# Tuning an antibody against ribonuclease P protein

The target is the protein component of ribonuclease P from Flavobacteriia.

Target sequence: MRFTLGKETKLKSKKSIELLFTEGSSIRKGPIRCVYNLINMDQPHKIGVSVSKRFFKKAPDRNRIKRLLREAYRLNQHDLITPEGKSIEMMFLFQSPKMPEFETVQQLIKKLIIELNKQHQQLED

Starting antibody Fv, with VH and VL each numbered sequentially: VH: EVQLQQSGAELVKPGASVKLSCKASGYDFTESAIHWVKQRPGRGLEWIGRIGPLLSIIKYNEKFKSKATLTVDKPSSTAYMQLSSLTSEDSAVYYCARELLEDAQEIDYWGQGTTLTVSS VL: QAVVTQESALTTSPGETVTLTCRSSTGNLAELHNINWVQEKPDHLFTGLIGGASNRFPGVPARFSGSLIGNKAALTITGAQTEDEAIYFCALVSQEQVVFGGGTKLTVL

Folding the sequences together gives this model.
Amino acid sequence: MRFTLGKETKLKSKKSIELLFTEGSSIRKGPIRCVYNLINMDQPHKIGVSVSKRFFKKAPDRNRIKRLLREAYRLNQHDLITPEGKSIEMMFLFQSPKMPEFETVQQLIKKLIIELNKQHQQLED
Amino acid sequence: EVQLQQSGAELVKPGASVKLSCKASGYDFTESAIHWVKQRPGRGLEWIGRIGPLLSIIKYNEKFKSKATLTVDKPSSTAYMQLSSLTSEDSAVYYCARELLEDAQEIDYWGQGTTLTVSS
Amino acid sequence: QAVVTQESALTTSPGETVTLTCRSSTGNLAELHNINWVQEKPDHLFTGLIGGASNRFPGVPARFSGSLIGNKAALTITGAQTEDEAIYFCALVSQEQVVFGGGTKLTVL
């Protein structure tokens, strides 16, 4: 099983981000929120990560948390279940002033993936 | 800092239209959605809708879908709300408020409000 | 459609701790909605206080704190001050809509 995130899996465009935050759905587990949207597609899932400057003023601190979010997703991405012929665009947002440990981030990402799978089942049904 | 400056008070006749403005400064306008909210005395707050800054994607409260039209002008960092077919029920104070997209679902800054009076 | 309920009025005194509550008719607030608290002072001065149910916006005094358990959100003012006399709204913010509570008028005597 591969645990890689290629360049094509990064959510980068300002317009794609706007579309995600205005049309997508949102779930949260503790300090981590996931904003996501199902798209019609034959392409890899796209992931973005964000840490607000209002919680962490220093760029190195924000970049550390972003790396923790990406690593937690990378290691658990194969547990994500999507409807046939679709992909997901998603943004993980860290929304707390407390610097997290990787184990905490990974457990929360795992819980978010479980919830995403439930939401996709409800939408299909 | 962050500021949402709204247009001045309006006095209009029934049946007319009005266009209210909300000029943003102190941040990158393209990174936030703008919400519009109505306040009548003793009736609390009613959400009218939200507009995104780049794609102009709008969500309306169903009650206002035929009353309000939301637009943005990115070069001037200004959001607009047009209210049509005005009646006395439209007399209220109208606010714009900011939601930073990366801080999803958090409305942090509010404009000072615009008083609209619809009188015969 | 969610209905959001707040106390209509509360009275406290300077130095007291007071808790304002916000309840939703739906039970899944924390996973689907962001709870915001907003303060309205005289002359239509609106200030965002709290997002994410518990996270203060920049510049908001530490005496304001928020919590969420189930379908009940609470705003607590620890050591209320006379300038805290205001109307406090909770808001359920989602991707589809914003639903405001009726607002709580806090009097500080």

All structures and binding effects described here are computed predictions, and none has been measured.

## Trial 1: VH E31D / VL E31D

Both mutations shorten an acidic side chain by one carbon. VH E31, in CDR-H1, only grazes target K14, while VL E31, in CDR-L1, has no lasting contact with the target.

The pair is predicted to bind better than the starting design and becomes the reference. VH D31 forms a salt bridge with target K14, and VL D31 forms one with target K29. The charge is unchanged, so the likely benefit is geometric: the shorter, less flexible aspartate may hold its carboxylate where a lysine can meet it.

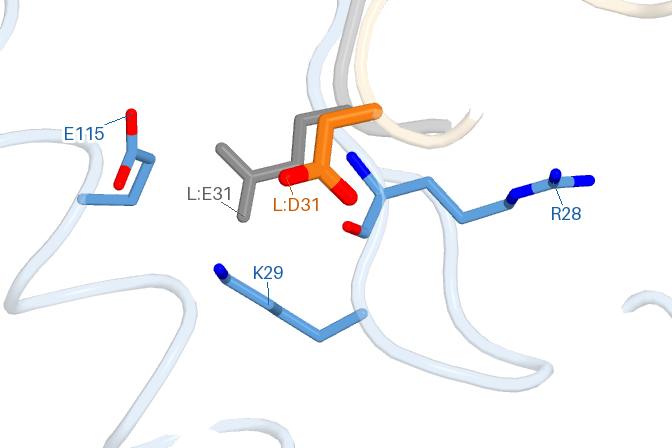
VL E31D near target R28, K29 and E115, with the old side chain in gray, the new one in orange and target residues in blue. Dashes in these pictures mark polar contacts in a single prediction; the description keeps to bonds found in a majority of the models.

## Trial 2: VH L101W / VL G52L

VH L101, in CDR-H3, rests against E18 and F21 on a target helix. VL G52, in CDR-L2, lies just within reach of target R28.

Predicted binding is much weaker, and the reference stays. The variant has no reliably modelled pose, so there are no new contacts to inspect. Both mutations add considerable bulk, and either could crowd the interface.

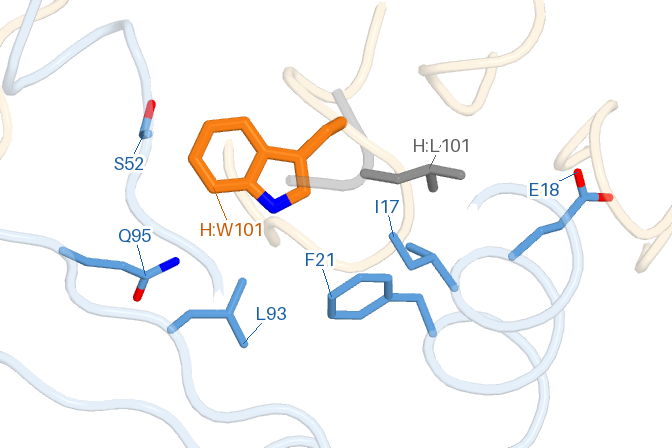
VH L101W laid onto the reference pose, near target I17, E18, F21, S52, L93 and Q95.

## Trial 3: VH P53R / VH D103E

VH P53, in CDR-H2, sits against target E18. VH D103, in CDR-H3, hydrogen-bonds to target S52.

The calculation strongly disfavors this pair, and it is dropped. The antibody adopts a different pose, in which VH R53 finds no steady partner and VH E103 merely brushes target R28. An arginine near a glutamate looks attractive, but removing proline may loosen CDR-H2, and the longer acid at VH 103 may no longer fit beside the serine.

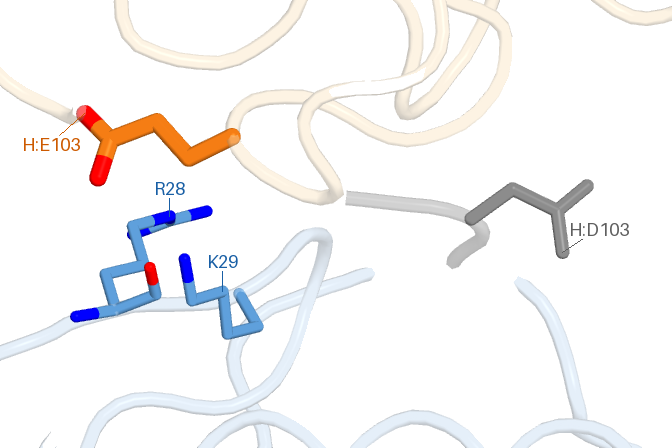
VH D103E near target R28 and K29, with the old binder laid onto the new pose.

## Trial 4: VH L55D / VL F57Q

VH L55 lies across target K15, E18 and L19, and its backbone hydrogen-bonds to E18. VL F57, in CDR-L2, leans on target R54.

These mutations are predicted to destabilize the complex severely, so neither is kept. No trustworthy pose emerges. Both replace a hydrophobic contact with a polar group, and the aspartate would also bring negative charge close to target E18, a plausible source of repulsion.

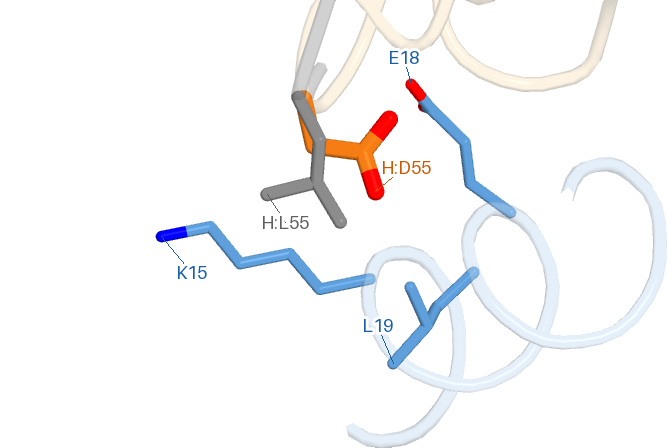
VH L55D laid onto the reference pose, near target K15, E18 and L19.

## Trial 5: VH I57Y / VH Q105P

VH I57 covers target L19, T22 and E23 at the end of the helix. VH Q105 lies against target R33 and hydrogen-bonds to it.

The variant is predicted to bind far worse and is set aside. The calculation cannot place it on the target with confidence. Tyrosine may be too large for the isoleucine's spot, while proline gives up the side-chain hydrogen bond and could bend CDR-H3.

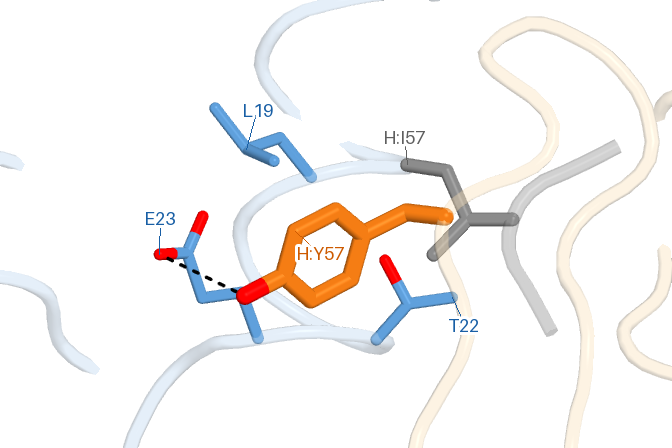
VH I57Y near target L19, T22 and E23.

## Trial 6: VH L55D / VH L101F

Both leucines touch the target helix, VH L55 at K15, E18 and L19, and VH L101 at E18 and F21.

This combination is predicted to be very harmful, leaving the reference unchanged. Again the pose is unresolved. VH L55D has now appeared in two large losses, as has an aromatic residue at VH 101. That suggests the helix prefers aliphatic partners here, although neither change is tested alone.

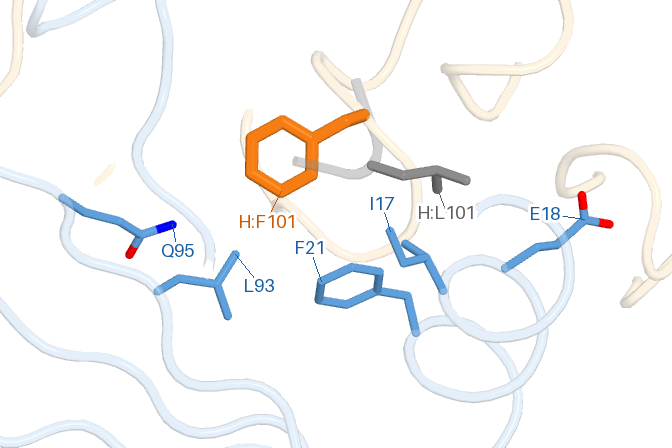
VH L101F laid onto the reference pose, near target I17, E18, F21, L93 and Q95.

## Trial 7: VH S56A / VH E102G

VH S56 makes only faint contact with target E18. VH E102 lightly touches target S50, S52, K53, L93 and Q95.

Predicted binding is weaker, and the mutations are not carried forward. VH A56 remains marginal, and the backbone of VH G102 hydrogen-bonds to target S50. VH D103 and D108 gain salt bridges to target R54, but VL R56 loses its backbone hydrogen bond to that arginine. VH I57 also leaves target L19, and VL Q95 leaves target S25. Glycine may let CDR-H3 rearrange at the expense of established contacts.

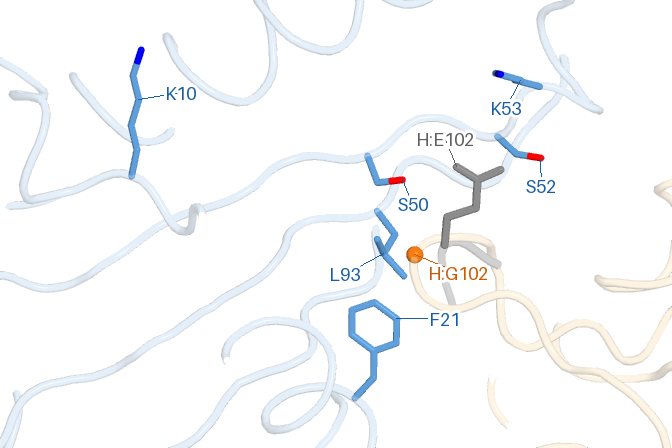
VH E102G near target K10, F21, S50, S52, K53 and L93.

## Trial 8: VH R50T / VL D31N

In the reference, VH R50 skims target F21 and T22, and VL D31 holds its salt bridge with target K29.

The calculation disfavors the pair, so the reference stands. Neither new residue keeps a steady contact. VH K59 and E102 gain hydrogen bonds to the target backbone at T22 and K53, respectively, while VL R56 loses its bond to target R54. Asparagine has nearly the shape of aspartate without the charge, so the missing salt bridge is a likely cost, though the shorter residue at VH 50 may contribute.

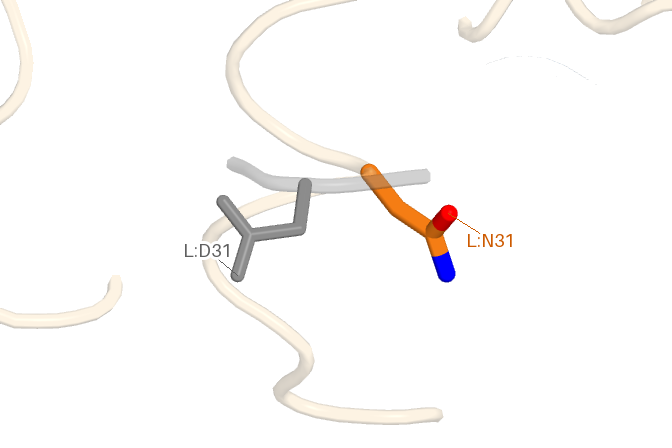
VL D31N, with the old binder laid onto the new pose and no target residue close enough to draw.

## Trial 9: VH L54Y / VL Q95T

VH L54 nestles against target K14, K15 and E18, with a backbone hydrogen bond to E18. VL Q95, in CDR-L3, hydrogen-bonds to the backbone of target F21 and rests on S25 and S26.

The variant is predicted to bind worse and is not kept. VH Y54 retains the backbone bond but packs only on target K15. VL T95 bonds to the backbone of target G24 and gives up the glutamine's packing. Nearby, VH R50 and K59 gain contacts with target T22, and VH K59 replaces I57 at target E23. Both new side chains seem to cover their patches less fully, which may outweigh those gains.

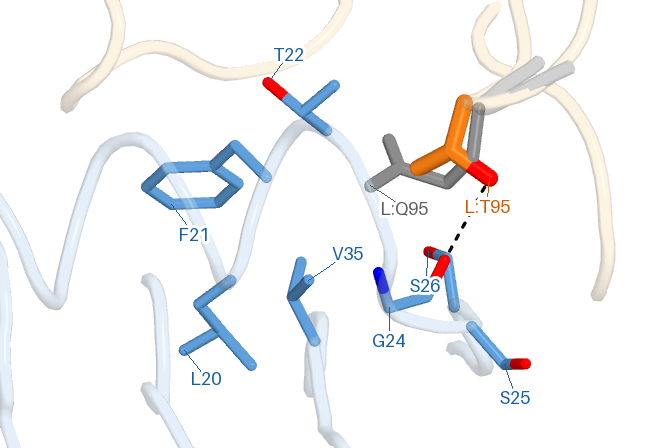
VL Q95T near target L20, F21, T22, G24, S25, S26 and V35.

## Trial 10: VL N55R / VL R56Y

These CDR-L2 neighbors both make backbone hydrogen bonds with target R54, and VL N55 also sits against target F55.

The pair is predicted to destabilize the complex and is discarded. VL R55 only brushes target R54 and F55, and VL Y56 only brushes F55. VH D103 and D108 form salt bridges with target R54, as in trial 7, again without a net benefit. Placing a long, positive side chain beside this basic target loop may push CDR-L2 away from it.

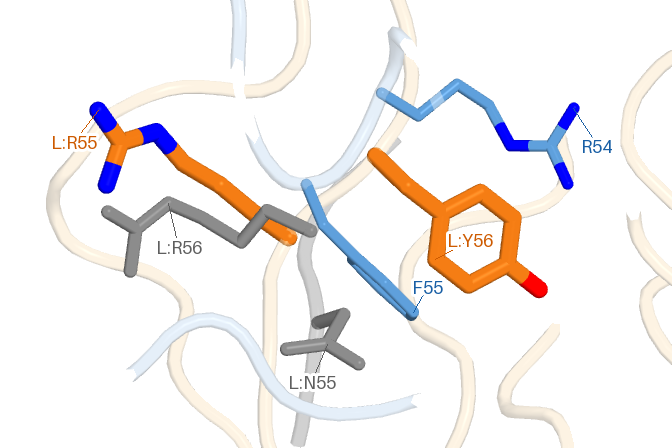
VL N55R and VL R56Y near target R54 and F55, with the old binder laid onto the new pose.

## Trial 11: VH D103N / VL N34D

One mutation removes a negative charge and the other adds one. VH D103 hydrogen-bonds to target S52, while VL N34, in CDR-L1, makes glancing contact with target R33.

Predicted binding is stronger, and this variant becomes the reference. VH N103 keeps the bond to S52, which evidently needs no charge, and VL D34 forms a salt bridge with R33. The new ion pair is the likeliest explanation, though the two mutations are not separated.

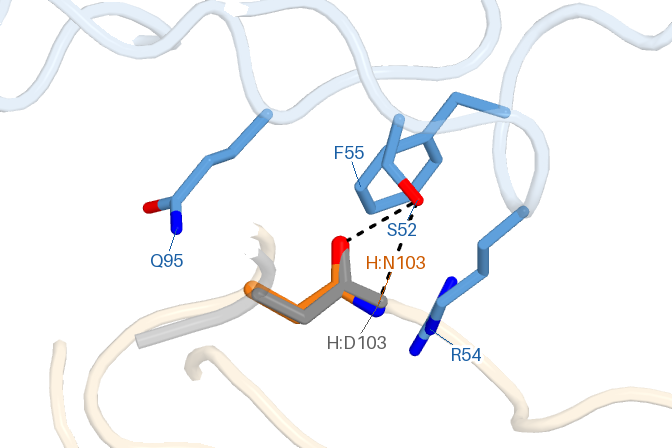
VH D103N near target S52, R54, F55 and Q95.

## Trial 12: VH L101I / VL N28I

VH L101 rests on target E18 and F21. VL N28, in CDR-L1, has no persistent target contact.

The pair is predicted to be helpful and is carried forward as the new reference. VH I101 touches the same residues as the leucine, and VL I28 stays off the target, but VL D31 now also packs against target K29. Isoleucine may suit the helix by changing shape without adding bulk, or VL I28 may help settle CDR-L1. The contacts do not decide between these ideas.

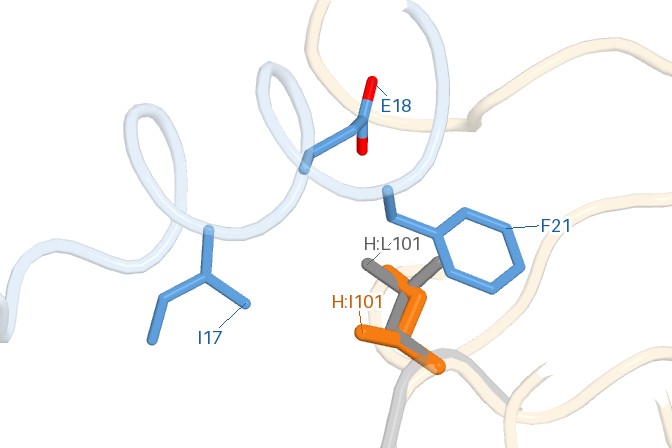
VH L101I near target I17, E18 and F21.

## Trial 13: VL A30P / VL E96K

VL A30 is in slight contact with target R28, and VL E96, in CDR-L3, has no regular partner on the target.

Predicted binding is about the same, so the reference is retained. Neither new residue engages the target. VH K59 gains contacts with target T22 and E23, and VH E102 bonds to target S52. Meanwhile VH R50 loses its bond to target T22, VH I57 leaves target E23, and VL D31 loses a backbone bond with target R28. These exchanges may roughly cancel.

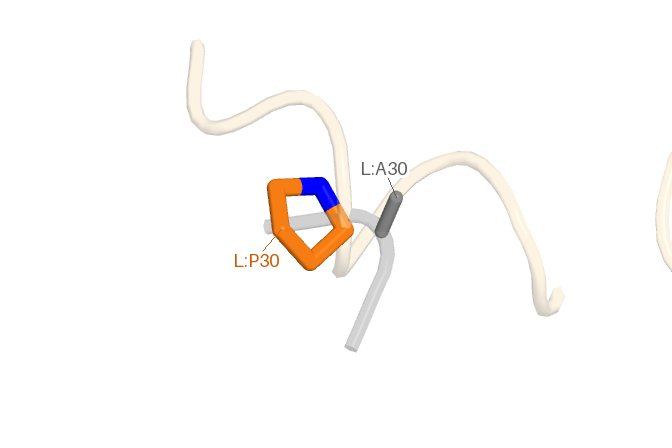
VL A30P, with no target residue close enough to draw.

## Trial 14: VH S56G / VL E96K

VH S56 only just reaches target E18, and VL E96 has no sustained contact.

The mutations are predicted to be harmless but no real improvement, and the reference remains. VH G56 still grazes E18, VL K96 stays unengaged, and VL Q95 adds packing on target G24. Both positions seem peripheral, which would explain why even a charge reversal is tolerated.

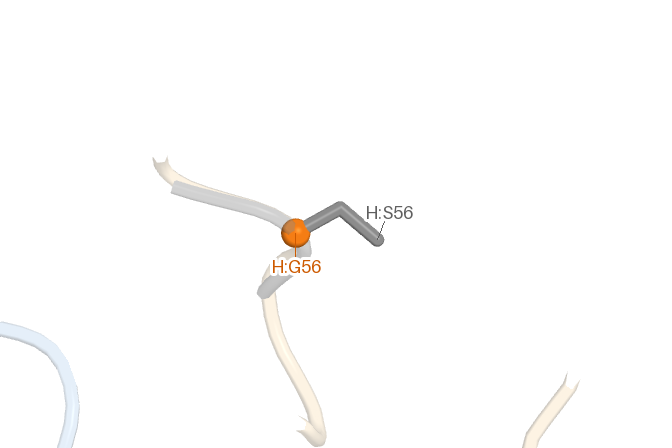
VH S56G, with no target residue close enough to draw.

## The resulting design

The best design is the reference from trial 12, carrying VH E31D/L101I/D103N and VL N28I/E31D/N34D. It is predicted to bind far better than the starting antibody, with a confidently modelled interface.

Final sequence: VH: EVQLQQSGAELVKPGASVKLSCKASGYDFTDSAIHWVKQRPGRGLEWIGRIGPLLSIIKYNEKFKSKATLTVDKPSSTAYMQLSSLTSEDSAVYYCARELIENAQEIDYWGQGTTLTVSS VL: QAVVTQESALTTSPGETVTLTCRSSTGILADLHDINWVQEKPDHLFTGLIGGASNRFPGVPARFSGSLIGNKAALTITGAQTEDEAIYFCALVSQEQVVFGGGTKLTVL

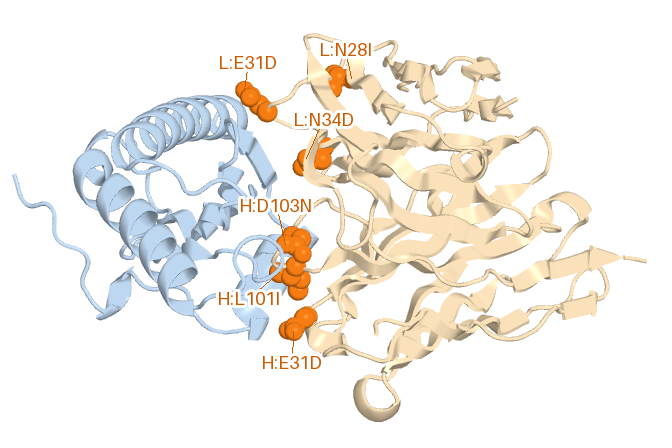
The whole final complex, with the target in pale blue, the binder in pale orange and side chains that differ from the start as orange spheres.

## What this target wants

The predictions favor acidic side chains placed to meet the target's basic residues. In the final model, VH D28 and D31 pair with target K14, VL D31 with target K29, VL D34 with target R28 and R33, and VH E106 with target R54.

Along the target helix from K14 to E23, they favor compact hydrophobic residues: VH P53, L54, L55, I57 and I101. Polar residues suit the neighboring sites, with VH N103 at target S52, VH Q105 at target S26 and R33, and VL Q95 at the backbone of target F21 and G24. VL N55, R56 and F57 hold the target's R54–F55 loop through backbone bonds and packing.

The calculations argue against aromatics at VH 54, 57 or 101, an acid at VH 55, removing the charge at VL 31, and disturbing the backbone bonds of CDR-L2. Every mutation was tested with a partner, so these warnings remain inferences. Overall, the predictions favor small adjustments of length, branching and charge that preserve the existing pose.